Side-chain substitutions in a minibinder against RsfS

The target was the bacterial ribosomal silencing factor RsfS.

Target sequence: MRPKNLSKHIIKILSEKKAEDILLIDVRRVLSPYISYFVIATATSETHSRALIDEIKQKLKKKGIKTSHIEGYLYGHWILMDYIDVVVHIFLPEERKYYGLEDLWGDMPTYRFS

Starting binder sequence: NSISTGPAVLMFKKMMRIFKDVAEGKAPDAIKAFEAAFEAIMKEPDDPKRTDRLPELTFDVMLAIRKANQ

Predicted starting complex, target first:
Amino acid sequence: MRPKNLSKHIIKILSEKKAEDILLIDVRRVLSPYISYFVIATATSETHSRALIDEIKQKLKKKGIKTSHIEGYLYGHWILMDYIDVVVHIFLPEERKYYGLEDLWGDMPTYRFS
Amino acid sequence: NSISTGPAVLMFKKMMRIFKDVAEGKAPDAIKAFEAAFEAIMKEPDDPKRTDRLPELTFDVMLAIRKANQ
């Protein structure tokens, strides 16, 4: 599946499961051909963040798309979900502000969803 | 204390892998410096600033990738 279409599927799942402040960052100018997009979203609790990851993993597995790696799942304050061309970051609100990952990539084309 | 070290470590390792590929052996001193900085950060598990230092280091690796791609 093309990386932009993969990102759109992930964003749809995040939106349906009530993730907040969903952001797509196009990092191809710097990281192509290794990584194409970051998807960043906010979960309201550790339980919510893990539920978002579970739903993404389950639905993409049904499409034959395997997750390469997941970090931070148990703690649930910042979860990284690696789909190679697309990297998903789920933060709790305070951690999103604290790490400022989207500010580090702030000069890349960025698109907001909800 | 770092609350979320795992994601920060993975991001650094991903950016370092990319930098090594892009550099094609032309930046051994930069690679050594980045890896030494990472090891120094990881040797201090109780450092409350570790979660700041890893993302900042990763940003520096990203800038090196940009330069190498020019």
């Amino acid at each position: 599946m093309r990386p932009k279409n993969l990102s759109k599927h992930i964003i749809k799942i995040l939106s349906e499961k009530k993730a907040e402040d969903i952001l797509l960052i196009d990092v191809r100018r710097v990281l192509s051909p290794y990584i194409s997009y970051f998807v960043i979203a906010t979960a309201t609790s550790e339980t919510h963040s893990r539920a978002l990851i579970d739903e993404i993993k389950q639905k993409l597995k049904k499409k034959g798309i395997k997750t390469s790696h997941i970090e931070g799942y148990l703690y649930g304050h910042w979860i990284l979900m690696d789909y190679i061309d697309v990297v998903v970051h789920i933060f709790l609100p305070e951690e999103r502000k604290y790490y400022g990952l989207e500010d580090l990539w702030g000069d890349m084309p960025t698109y907001r969803f909800s | 204390n770092s609350i979320s070290t795992g994601p920060a470590v993975l991001m650094f390792k991903k950016m370092m892998r990319i930098f090594k590929d892009v550099a094609e052996g032309k930046a051994p001193d930069a690679i050594k410096a980045f890896e030494a900085a990472f090891e120094a950060i990881m040797k201090e598990p109780d450092d409350p600033k570790r979660t700041d230092r890893l993302p900042e280091l990763t940003f520096d690796v990203m800038l090196a990738i940009r330069k190498a791609n020019q």

All structures were computer models, and all binding effects were predicted from them rather than measured.

Predicted affinity after I18M stood far below that of the running best, the starting design. In binder helix 1, I18 had packed against target Y34 and I35. Methionine kept only the Y34 contact, and the binder shifted on the target. The stiffer, branched isoleucine probably braced this loop better.

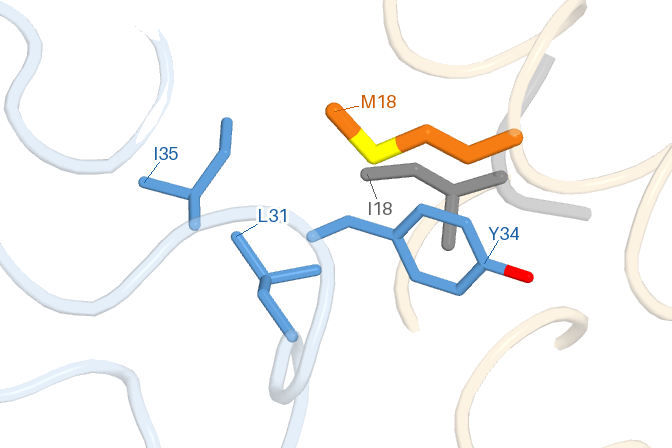
I18M, with the old side chain in gray, the new one in orange and target L31, Y34 and I35 in blue. These views use one predicted model apiece and draw its polar contacts as dashes; some don't hold up in repeat predictions, and the text doesn't count them.

P7I greatly destabilized the modelled complex. The helix 1 proline had nestled against target E71, G72, W78 and L80. Isoleucine lost G72, while binder A8 parted from target W78 and binder L10 from target E71. The compact ring apparently allowed a closer approach.

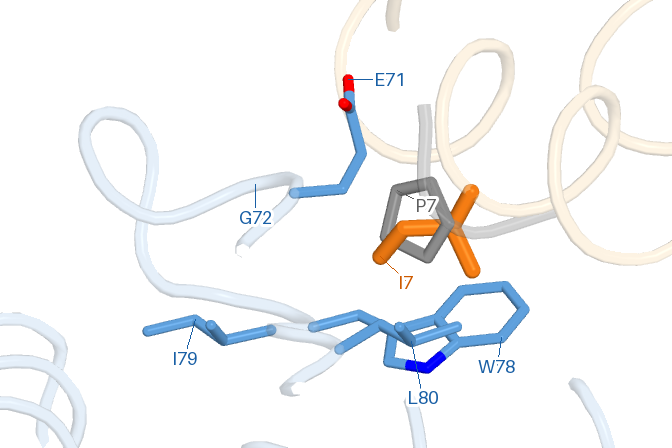
P7I beside target E71, G72, W78, I79 and L80.

The L10P variant was predicted to associate far less readily than the running best. Leucine had rested on target H69, E71 and L80. Proline no longer reached L80, and binder P7 lost target G72. Lacking a backbone amide hydrogen, proline may also have distorted helix 1.

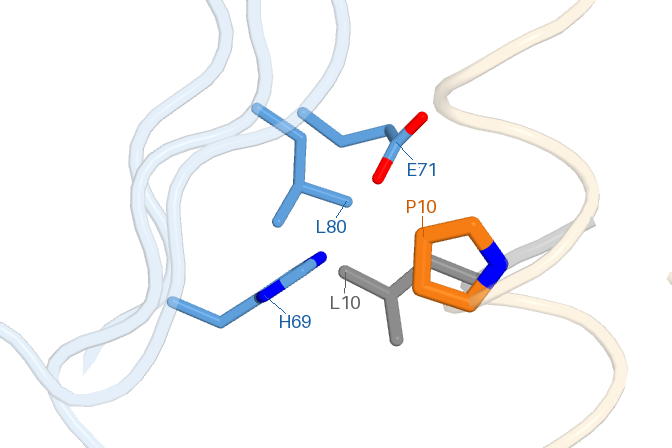
L10P beside target H69, E71 and L80.

With M15L+D21W, predicted binding was much looser. In helix 1, M15 had contacted target L31 and W105, and D21 had lain against target Y34. The variant could not be placed reliably on the target, so contacts could not explain the loss or assign it to either substitution.

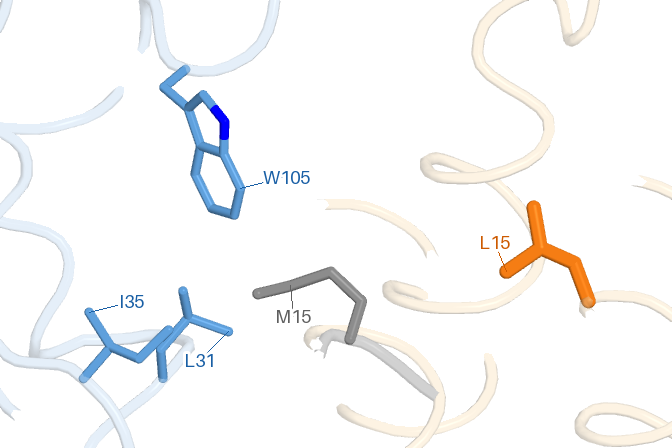
M15L near target L31, I35 and W105, with the variant laid onto the earlier design's pose.

Computed affinity after I3F stood about level with that of the running best, and the substitution was not kept. Near the start of helix 1, isoleucine had packed against target Y75, whereas phenylalanine only grazed Y75 and Y99. That packing seemed to contribute little.

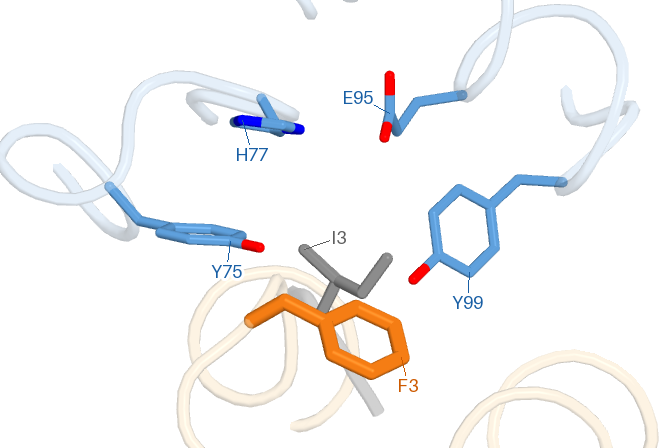
I3F near target Y75, H77, E95 and Y99.

S4P+M15L destabilized the predicted complex. Binder position 4 traded target W78 for Y75, while leucine at 15 lost target W105 and merely brushed L31. Both helix 1 substitutions gave up contact with a tryptophan, and either could have caused the decline.

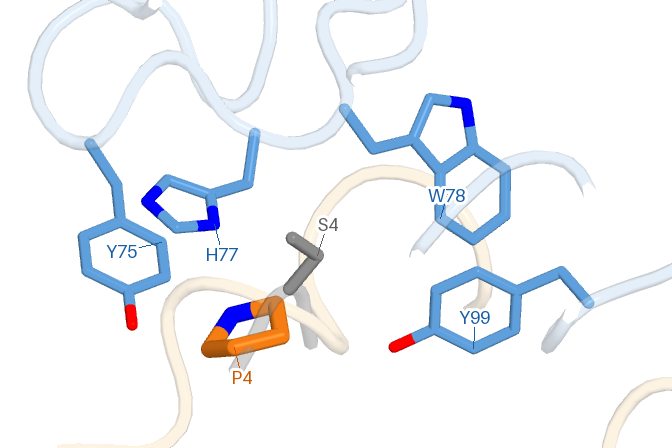
S4P near target Y75, H77, W78 and Y99.

The L10K+R66L variant was expected to associate far less readily than the running best. Binder L10 had covered target H69, E71 and L80, while R66, in helix 3, had touched target V30 and formed a salt bridge with D107. No trustworthy pose emerged for the variant. Burying lysine's charge near target L80 may have been costly, but the two effects could not be separated.

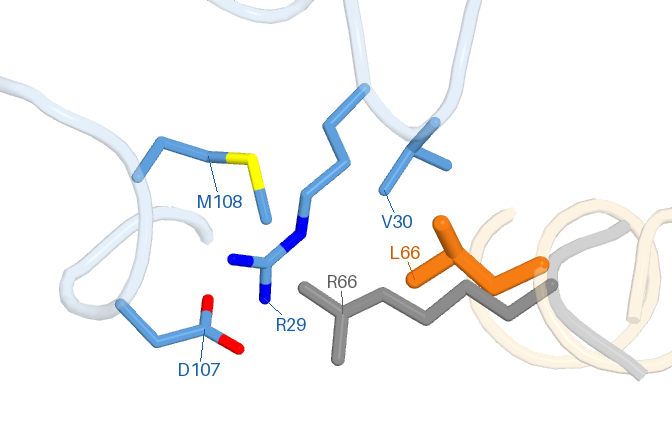
R66L near target R29, V30, D107 and M108, with the variant laid onto the earlier design's pose.

Introducing I3M+S4E loosened predicted binding. Binder position 3 left target Y75 and only skimmed Y99, and glutamate found no lasting partner where serine had met target W78. Since I3F had weakened the Y75 contact without evident cost, S4E was the likelier cause, though it was not tested alone. The starting design remained the running best.

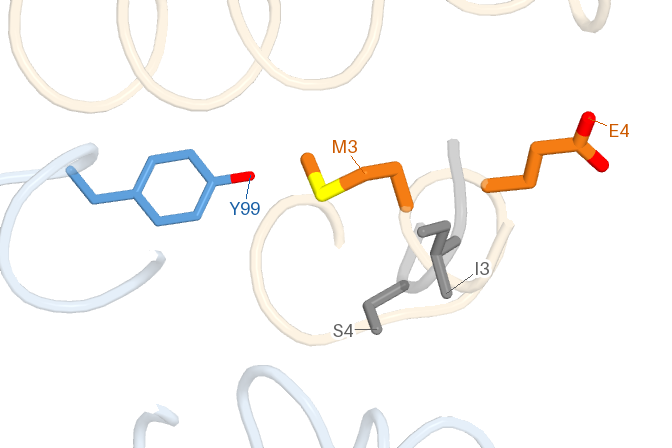
I3M+S4E near target Y99, with the old binder laid onto the new pose.

Predicted affinity after R66E stood above that of the running best. This charge reversal in helix 3 exchanged a salt bridge to target D107 for one to target R29. Packing against target V30 persisted, and binder M62 now reached V30 too. The new pairing may have seated the helix better against this hydrophobic residue. R66E was carried forward.

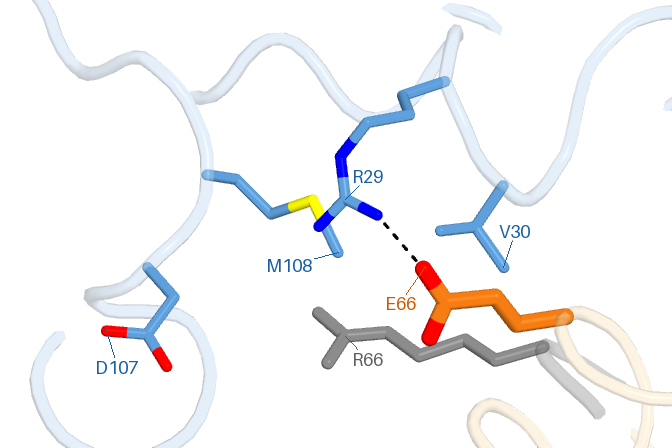
R66E beside target R29, V30, D107 and M108.

P7L+D52L strongly destabilized the computed complex. Binder P7 had fitted against target E71, G72, W78 and L80, and D52, in helix 3, had packed against and hydrogen-bonded to target Y98. The new pose was too uncertain to interpret. The result agreed with the apparent preference for proline seen with P7I, although leucine at 52 also lacked a hydrogen-bonding side chain.

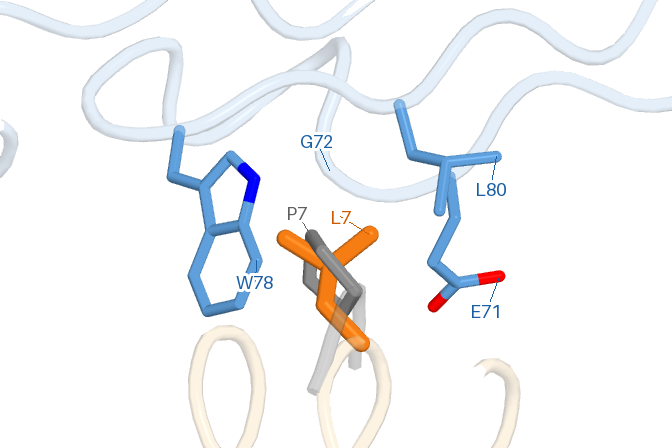
P7L near target E71, G72, W78 and L80.

The M62L variant was predicted to associate less readily than the running best. In helix 3, methionine had spanned target V30, W105 and M108. Leucine kept the first two and gained L31, but lost M108. Both side chains are hydrophobic, so reach or shape probably made the difference.

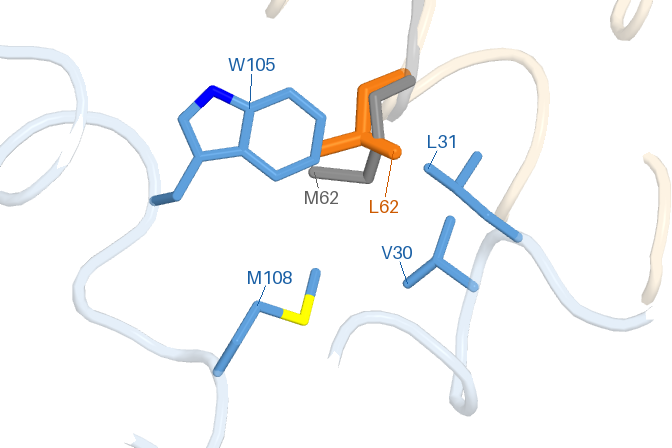
M62L beside target V30, L31, W105 and M108.

With L10Y, modelled binding became tighter. In the running best, this helix 1 leucine had touched target H69 and L80. Tyrosine retained both, extended to E71 and D82, and hydrogen-bonded to D82. A ring tipped with a hydroxyl plausibly suited these strands, where a hydrophobic residue lay among polar ones. Binder K14 also gained contact with target I35, and binder M62 with target L31. L10Y joined R66E in the running best.

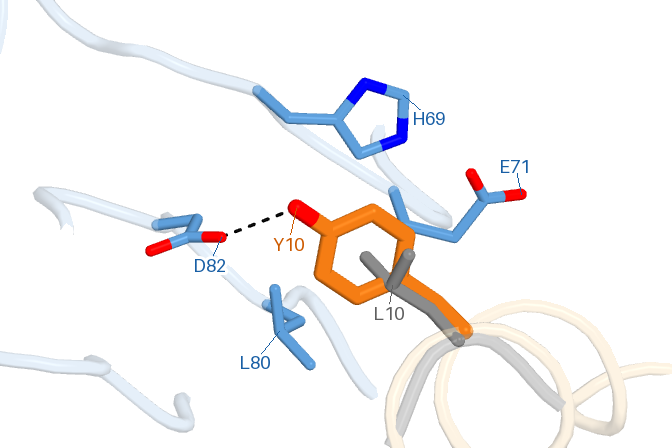
L10Y beside target H69, E71, L80 and D82.

Expected affinity after D21L+E56N stood roughly level with that of the running best, and neither substitution was kept. Leucine at 21 still lay against target Y34 but lost aspartate's hydrogen bond to it. Position 56, in helix 3, only brushed target L104 before and after, and binder I3 lost target Y75. The lost contacts appeared minor, unless opposing effects cancelled.

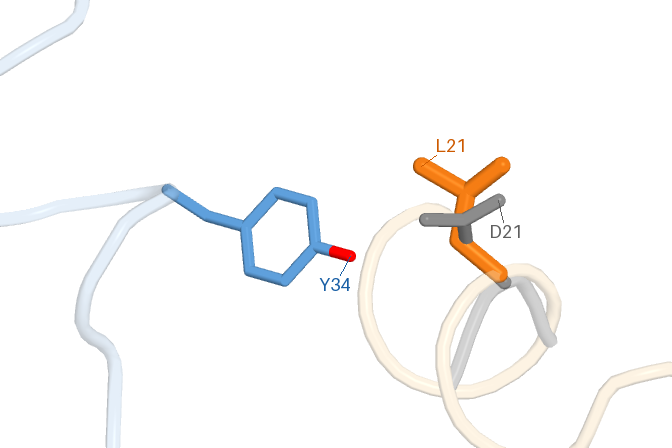
D21L beside target Y34.

E56R left the stability of the predicted complex essentially unchanged and was not carried forward. Arginine, like glutamate, scarcely reached target L104. Tolerance of a full charge reversal suggested that this position lay at the fringe of the interface.

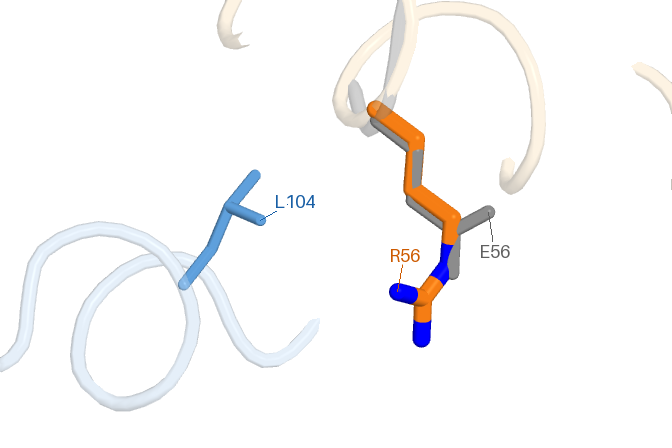
E56R near target L104.

The D52K+M62F variant was predicted to associate more readily than the running best. Lysine kept the packing against target Y98 and hydrogen-bonded to its backbone. Phenylalanine preserved methionine's contacts with target V30, L31, W105 and M108 and added V27, so the ring may have filled this hydrophobic patch more completely.

Helix 1 adjusted as well. Binder M11 gained target L101 and W105 while losing L80, binder K14 gained packing against target D82, and binder M15 lost target W105. Neither helix 3 substitution could be credited alone, and both were carried forward.

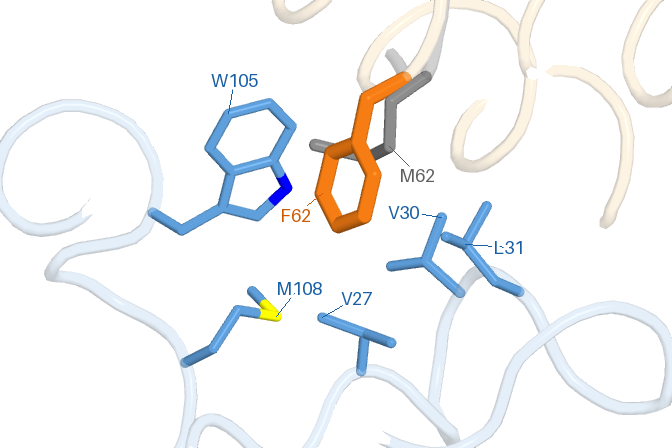
M62F beside target V27, V30, L31, W105 and M108.

On introducing E56H, predicted binding held about steady, and the running best was retained. Histidine packed against target L104, which glutamate had only grazed. However, binder M11 lost target L101, and binder K52 lost its hydrogen bond to the target Y98 backbone, which may have offset the new contact.

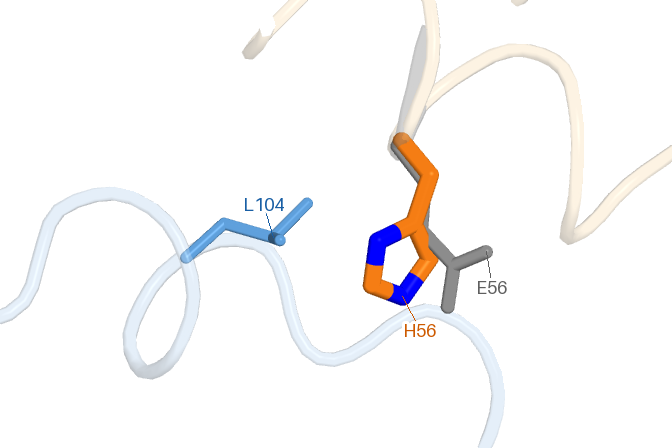
E56H beside target L104.

The best design overall carried L10Y+D52K+M62F+R66E and was predicted to bind far better than the starting design, with a confidently modelled interface.

Final binder sequence: NSISTGPAVYMFKKMMRIFKDVAEGKAPDAIKAFEAAFEAIMKEPDDPKRTKRLPELTFDVFLAIEKANQ

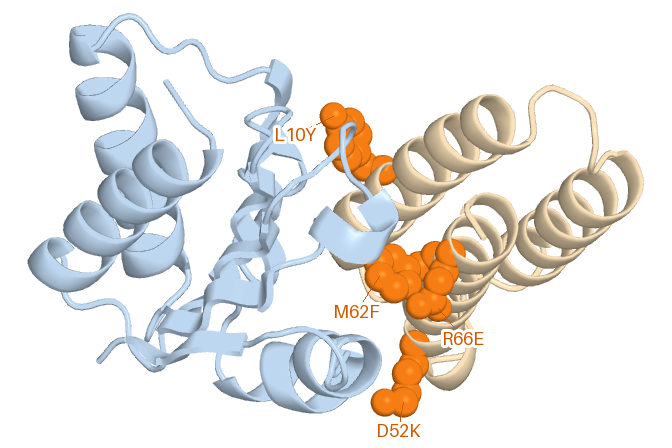
The whole final complex, with the target in pale blue, the binder in pale orange and the side chains that differ from the start as orange spheres.

Taken together, the predictions favored a binder that engaged RsfS through helices 1 and 3. In helix 1, they favored a compact proline at 7 against target G72 and W78, a tyrosine at 10 that covered target L80 and hydrogen-bonded to D82, and a branched isoleucine at 18 against target Y34 and I35. Binder M11, lying against target F38, H89, L101 and W105, and binder K14, paired with target D82, also belonged to the interface, though neither was varied.

In helix 3, the predictions favored an acidic side chain at 66 facing target R29, and a hydrophobic one at 62 large enough to reach from target V30 to M108. Phenylalanine at 62 did best, in combination with a lysine at 52 that reached the target Y98 backbone. Binder positions 3 and 56 offered little to gain among the residues tried.

The predictions disfavored proline at binder position 10, isoleucine at 7, methionine at 18 and leucine at 62. Replacing binder S4, or introducing P7L, L10K, M15L, D21W, D52L or R66L, also accompanied weaker predicted binding, but these were tested only in pairs, so their individual costs remained uncertain.